# Designing a minibinder against a Tistrella mobilis DUF2190 protein

The target is a DUF2190 domain-containing protein from Tistrella mobilis.

Target sequence: MSMDLYHARNYASATALSHRQIVKWGAADYTVTGATAATDQSIGVVDYPHGSDAGGRVNVQLFGAGRVVYGGAVARGDPLCADAVGRAVKATPAAGARAWIIGYAEIAGVAGDEAPVFIQPQPFIGV

Starting minibinder: SLKEQLRALLQRFQQVLSSGGGSPETAAMLKQSIQTLEMALEFLDQMEEEDDEEDEEEAAEIIARNMQNMMQFLMQIEEELKKQ

Modelled complex:
Amino acid sequence: MSMDLYHARNYASATALSHRQIVKWGAADYTVTGATAATDQSIGVVDYPHGSDAGGRVNVQLFGAGRVVYGGAVARGDPLCADAVGRAVKATPAAGARAWIIGYAEIAGVAGDEAPVFIQPQPFIGV
Amino acid sequence: SLKEQLRALLQRFQQVLSSGGGSPETAAMLKQSIQTLEMALEFLDQMEEEDDEEDEEEAAEIIARNMQNMMQFLMQIEEELKKQ
């Protein structure tokens, strides 16, 4: 199924990173670090089963079919942003406030679940 | 077509970014949004090459829904710039 298609690239890790962690750009060129807040401009999700130590390298899924780890209860269709440790949680910005999402939940789940997501990093405005 | 809509939206984002009126954070959000739109266009090109109409329709639905988020964001920025 073509929904297995995605864009991925390899980057240096500024911090220790785990498989399926949501990441953002690091301070140095070609470097990523963990996303830690709903407003962090997440670029993708680590796809590197062993993870990395700081200064290592990781593969990052940037767009298309991917997987995240949920950080809390999520319903199908919820917009997903990063929590403090780079897990996916429901984005709940106040009306008119900006969040940044990595995509939408395809399945319901609970904290610790690994789940599919179509990665499409974008702003999300609260309603 | 969806690709034509994405190209038009991409051009609008680029125009707003080049105007230089927003905060550094807004500029960063615009730049990331542009990258996402570019990846969406590339993804749709790849889907067409594989000639799988069901997968293309599914991807287009997902991407089109996310265009609404992009439009809402752009409208918010444009409104903020009019107040300056």

Every structure and binding outcome here is a computed prediction, and none comes from an experiment.

## Around the target's Arg98 and Phe63

The binder's Glu58 rests against the target's Met3, and its Phe73 against the target's Arg98 and Pro123. What does Glu58Val/Phe73Met do to the starting design?

The candidate is predicted to bind far worse and is dropped. Val58 meets the target's Met1 instead, while Met73 keeps both partners. A flexible chain may fit there less well than a flat ring, though either change could be responsible.

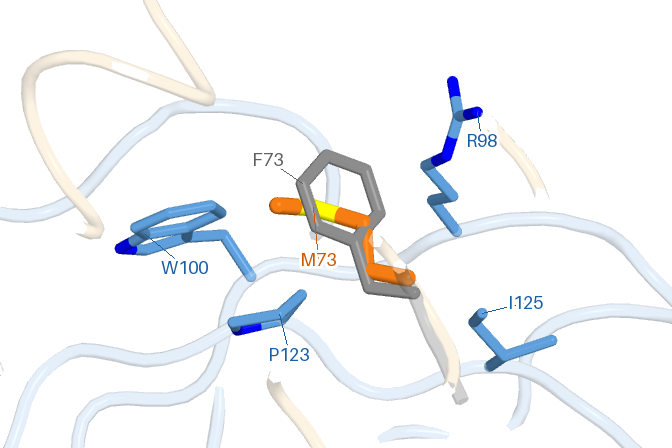
Phe73Met beside the target's Arg98, Trp100, Pro123 and Ile125, with the old side chain gray, the new one orange and target residues blue. The close-ups each come from a single predicted structure, whose polar contacts are dashed; some don't hold up in repeat predictions, and the text doesn't count them.

How about Met39Lys/Phe73Tyr, which replaces the same ring along with a methionine lying against the target's His7, Leu62 and Phe63?

This is a far poorer predicted binder, so the starting design stays. Tyr73 keeps the ring's contacts, but Lys39 loses the target's Leu62, and the binder's Thr36 and Ile63 part from the target's Phe63. A charge on this greasy patch is a plausible cause, although tyrosine's hydroxyl may also cost something.

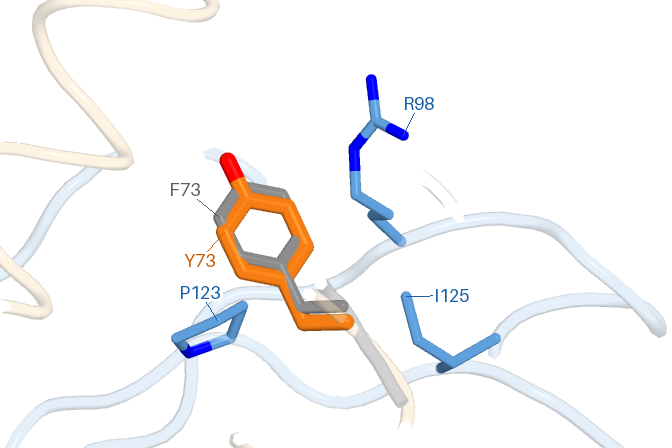
Phe73Tyr with the target's Arg98, Pro123 and Ile125.

Met39Leu/Ile77Val revisits that methionine and shortens an isoleucine that only grazes the target's Arg98. How does it compare?

It is predicted to bind better and becomes the best design so far. Leu39 keeps all of methionine's partners, and Val77 stays peripheral. The binder's Met29 gains the target's Pro123, and the backbone of binder Ile62 hydrogen-bonds to the target's Gln120. Leucine may offer the patch a firmer nonpolar shape, but its effect cannot be separated from valine's.

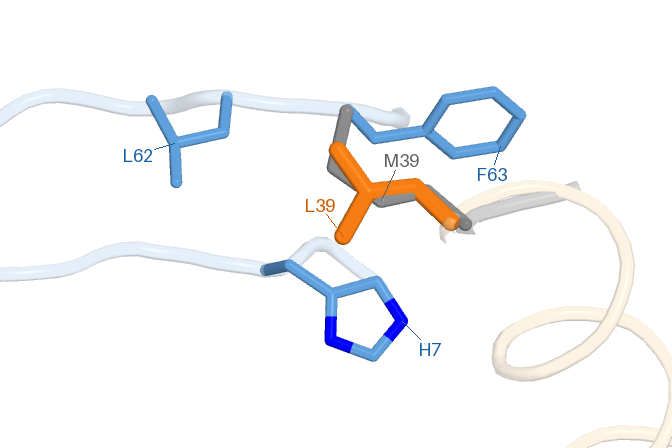
Met39Leu with the target's His7, Leu62 and Phe63.

## Along the target's Gln120 to Gln122

The binder's Thr26 hydrogen-bonds to the target's Arg98, and its Arg65 leans on the target's Tyr104. Its Thr36 touches the target's Phe63, Gln120 and Pro121, bonding to the proline's backbone. What follows from Thr26Ile/Thr36Val/Arg65Ser?

Predicted binding is about the same, and the changes are left behind. Both hydrogen bonds disappear and Ser65 hardly reaches the target, while Val36 still meets the target's Phe63 and Pro121. Those bonds may gain little over bonding to water.

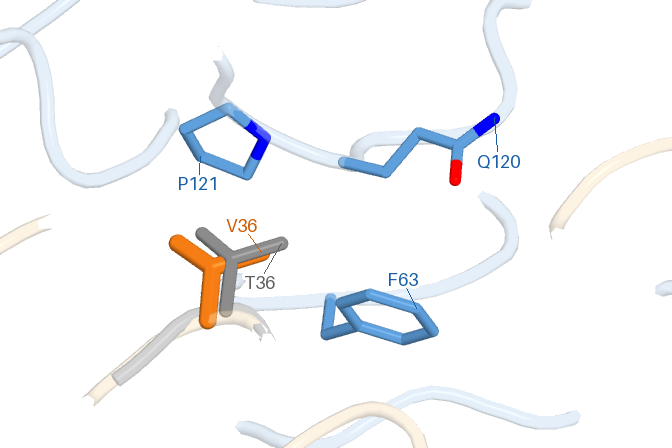
Thr36Val with the target's Phe63, Gln120 and Pro121.

The binder's Gly21 has no steady contact, and its Gln46 skims the target's Leu5 and His7. Its Asn66 lies against the target's Gln120 and Gln122, hydrogen-bonding to the latter. Where does Gly21Arg/Gln46Glu/Asn66Met lead?

The result is a better predicted binder, and all three changes carry forward. Arg21 and Glu46 remain marginal to the interface, while Met66 lies against both glutamines without the hydrogen bond. Covering their side chains with nonpolar surface may be worth more than that bond, though the other changes could contribute.

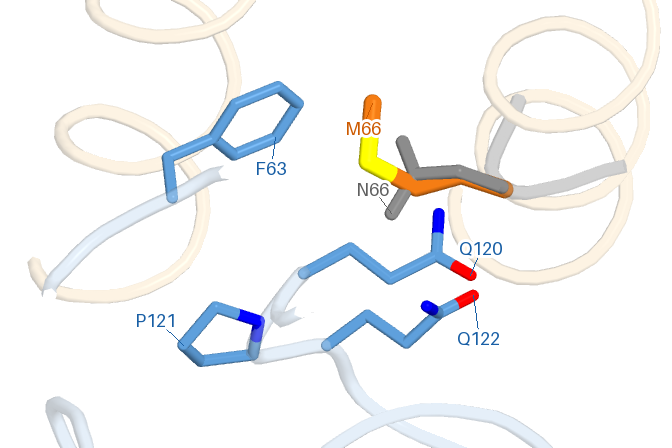
Asn66Met with the target's Phe63, Gln120, Pro121 and Gln122.

## Beside the target's Leu5 and His7

The binder's Glu42 now only brushes the target's His7, and its Glu50 the target's Leu5. Does Glu42Gln/Glu50Val make a difference?

The candidate is predicted to bind about as well as the best design so far, which stays. Gln42 and the binder's Glu46 both hydrogen-bond to the target's His7, and Val50 has no steady contact. Water probably competes for these bonds at the rim.

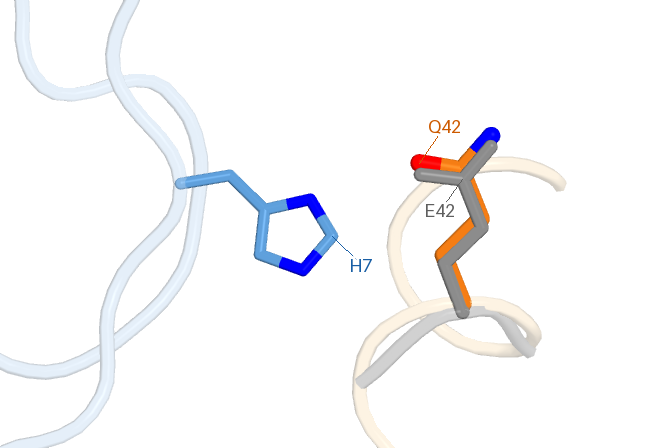
Glu42Gln with the target's His7.

Thr36Val/Phe43Tyr removes the bond to the target's Pro121 and alters a ring nestled among the target's Met3, Leu5, His7, Phe63 and Phe118. How does it fare?

Predicted binding hardly moves, and neither change is kept. Val36 holds its nonpolar contacts, and Tyr43 retains the target's Leu5, Phe63 and Phe118, which may be the partners that matter most.

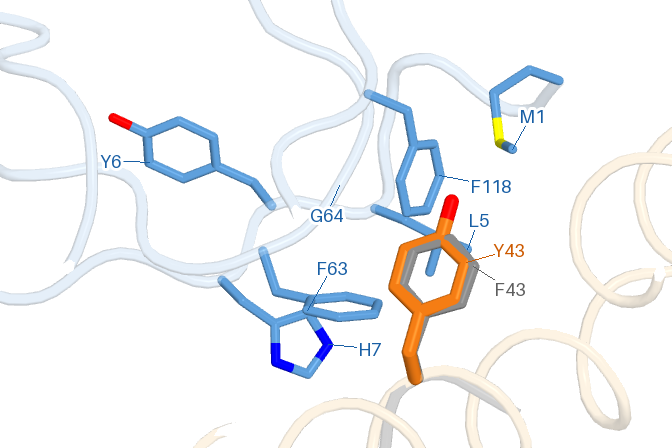
Phe43Tyr with target residues including Leu5, His7, Phe63 and Phe118.

## The target's Trp25 and Phe118 edges

The binder's Gln32 hydrogen-bonds to the target's Trp25 and touches its Gln41, Ile43 and Trp100. Binder Ala28 just reaches the target's Gln41, and binder Gln35 the target's Trp25 and Leu62. What comes of Ala28Ser/Gln32Asn/Gln35Glu?

It is a comparable predicted binder and is set aside. Ser28 and Asn32 both bond to the target's Gln41, and Glu35 stays marginal. Asn32 keeps the target's tryptophans but loses its Ile43, so gains and losses may cancel.

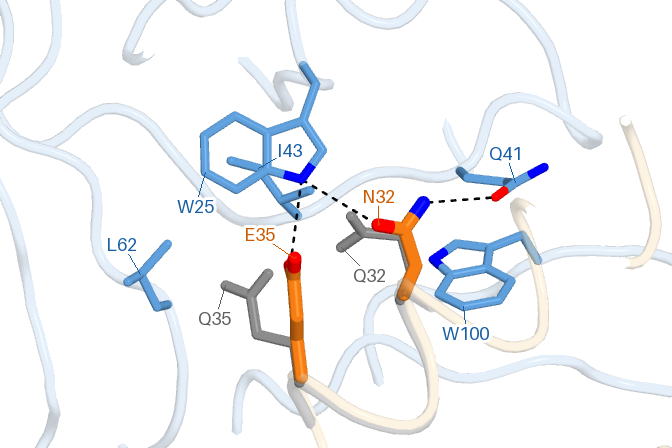
Gln32Asn/Gln35Glu with the target's Trp25, Gln41, Ile43, Leu62 and Trp100.

What about Ile62Arg/Gln72Ala, where the binder's isoleucine sits on the target's Phe118 and its glutamine scarcely meets the target's Ile125?

The prediction is essentially unchanged, so the best design so far stands. Arg62 keeps the target's Phe118, reaches its Met1 and forms a salt bridge with its Glu106, while Ala72 remains peripheral. The bridge may only repay the cost of taking charges out of water.

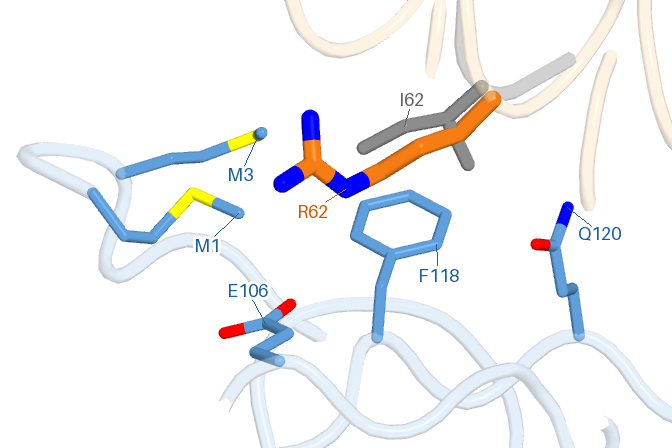
Ile62Arg with the target's Met1, Met3, Glu106, Phe118 and Gln120.

## Aromatic rings across the interface

The binder's small Ala40 touches the target's Phe63, and its Phe73 now spans the target's Arg98, Pro123 and Ile125. What happens with Ala40Met/Phe73Met?

This candidate is predicted to bind worse and is discarded. The binder shifts, Met40 loses the target's Phe63, and Met73 trades the target's Ile125 for its Trp100. Binder Thr26 and Met29 also let go of the target's Arg98. Crowding at position 40, loss of the ring, or both could explain it.

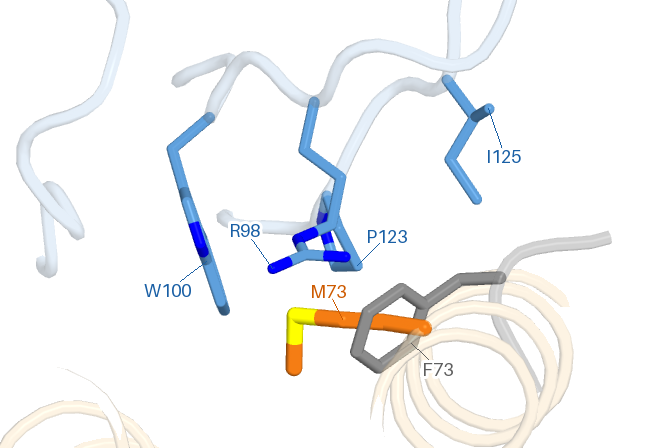
Phe73Met with the target's Arg98, Trp100, Pro123 and Ile125.

Phe43Tyr/Ile62Arg/Gln68Arg alters two binder residues touching the target's Phe118, plus a glutamine with no steady contact. How do they do together?

They leave predicted binding about level and are not adopted. Tyr43 keeps all its partners except the target's Met3, Arg62 again pairs with the target's Glu106, and Arg68 finds no lasting partner. Keeping the target's Phe118 covered may be enough.

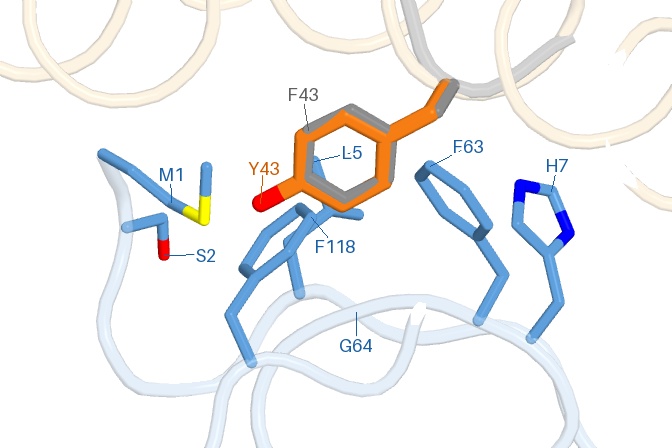
Phe43Tyr with target residues including Leu5, His7, Phe63 and Phe118.

The binder's Glu58 touches the target's Met3, Met66 its Gln120 and Gln122, and Phe73 its Arg98, Pro123 and Ile125. What is the effect of Glu58Leu/Met66Thr/Phe73Ile?

A poorer predicted binder results, and it goes no further. Leu58 keeps the target's Met3, and Thr66 bonds to its Gln120 but loses Gln122. Ile73 leaves the target's Arg98 and picks up its Phe124. The smaller side chains at 66 and 73 probably cover less surface, though neither is tested alone.

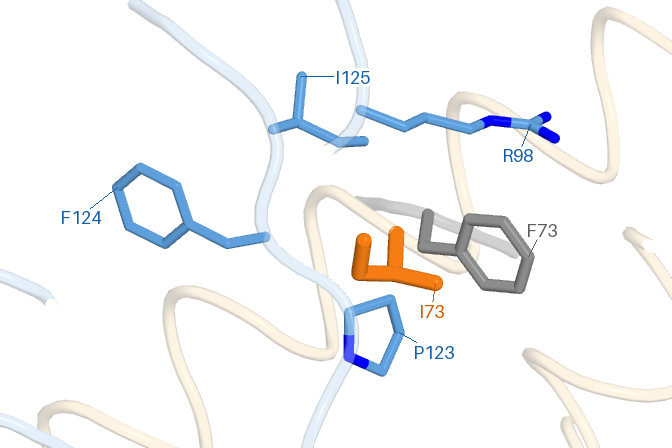
Phe73Ile with the target's Arg98, Pro123, Phe124 and Ile125.

## Around the rim

Asp55Ala/Ile62Val trims an aspartate that bonds to the target's Ser2 and touches its Met3, and an isoleucine on the target's Phe118. Does the trimming matter?

The candidate is predicted to bind much as before and is not kept. Ala55 still touches the target's Ser2 and Val62 its Phe118, but the hydrogen bonds at both positions vanish. They apparently contribute little.

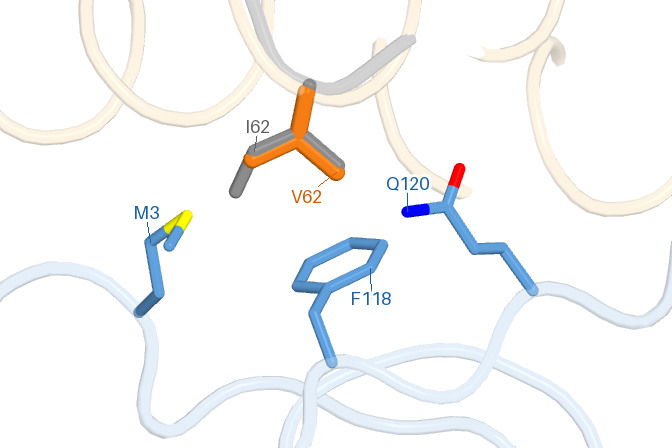
Ile62Val with the target's Met3, Phe118 and Gln120.

What of Ala28Ser/Thr36Val, at the binder alanine near the target's Gln41 and the threonine bonded to the target's Pro121?

Predicted binding is similar, so the best design so far remains. Ser28 gains a bond to the target's Gln41, while Val36 gives one up but keeps its nonpolar contacts. Valine's resemblance to threonine in shape may explain the tolerance.

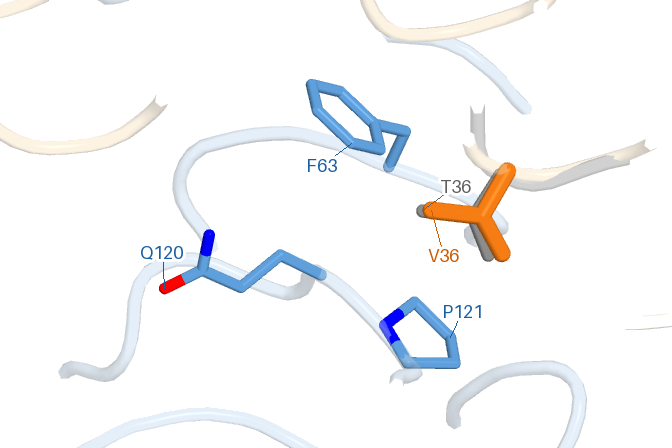
Thr36Val with the target's Phe63, Gln120 and Pro121.

Ala28Ser/Asp55Ala changes that same alanine and the aspartate bonded to the target's Ser2. Which way does it go?

It is about an equal predicted binder and is passed over. Ser28 again bonds to the target's Gln41, and Ala55 touches only the target's Met3. One rim bond seems to replace another, or neither counts for much.

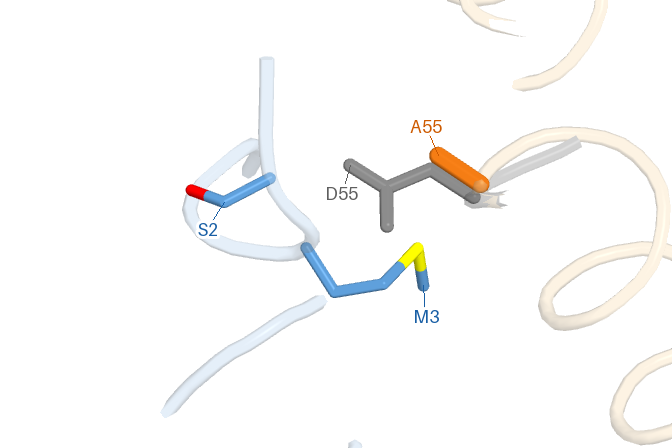
Asp55Ala with the target's Ser2 and Met3.

The binder's Gln32 bonds to the target's Trp25, and its Ile62 covers the target's Phe118. What does Gln32Asn/Ile62Arg bring?

Predicted binding stays about even, and neither change is retained. Asn32 adds a bond to the target's Gln41 while losing its Ile43, and Arg62 bridges to the target's Glu106. Extra polar links again seem to offer no net gain.

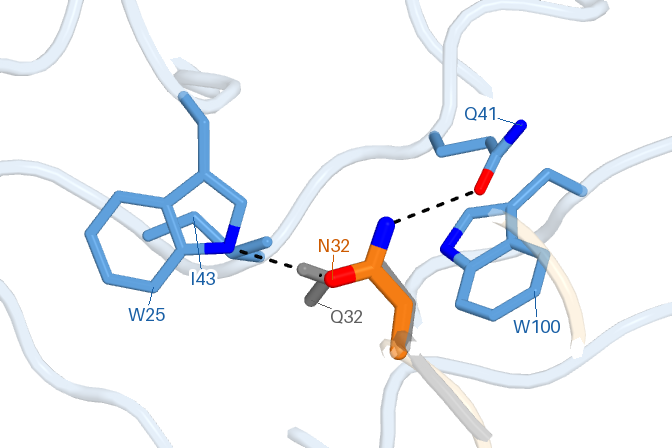
Gln32Asn with the target's Trp25, Gln41, Ile43 and Trp100.

## What this target wants

The best design overall carries Gly21Arg/Met39Leu/Gln46Glu/Asn66Met/Ile77Val and is predicted to bind better than the start.

Final sequence: SLKEQLRALLQRFQQVLSSGRGSPETAAMLKQSIQTLELALEFLDEMEEEDDEEDEEEAAEIIARMMQNMMQFLMQVEEELKKQ

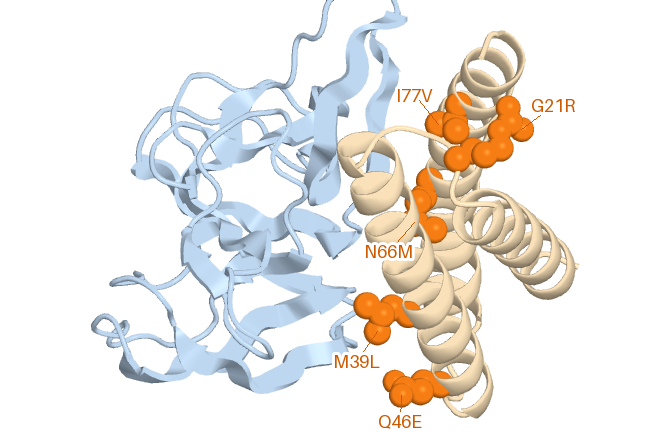
The final complex, with the target pale blue, the binder pale orange and side chains that differ from the start as orange spheres.

The predictions favor a nonpolar core over the target's Leu62, Phe63 and Phe118: leucine at binder position 39, a small residue at 40 and an aromatic ring at 43. They also favor methionine at 66, across the target's Gln120 and Gln122, and phenylalanine at 73, against its Arg98 and Pro123. These preferences are inferred from combined changes. The binder's Met29, Ile63, Asn69, Met70, Gln76 and Glu80 also hold the modelled interface but are never varied.

Binder positions 28, 32, 36, 55 and 62 tolerate the alternatives tried, and added hydrogen bonds or salt bridges at the rim bring no predicted gain. The predictions argue against charge at 39, bulk at 40 and, most consistently, replacing Phe73, since every candidate without it is predicted to bind worse.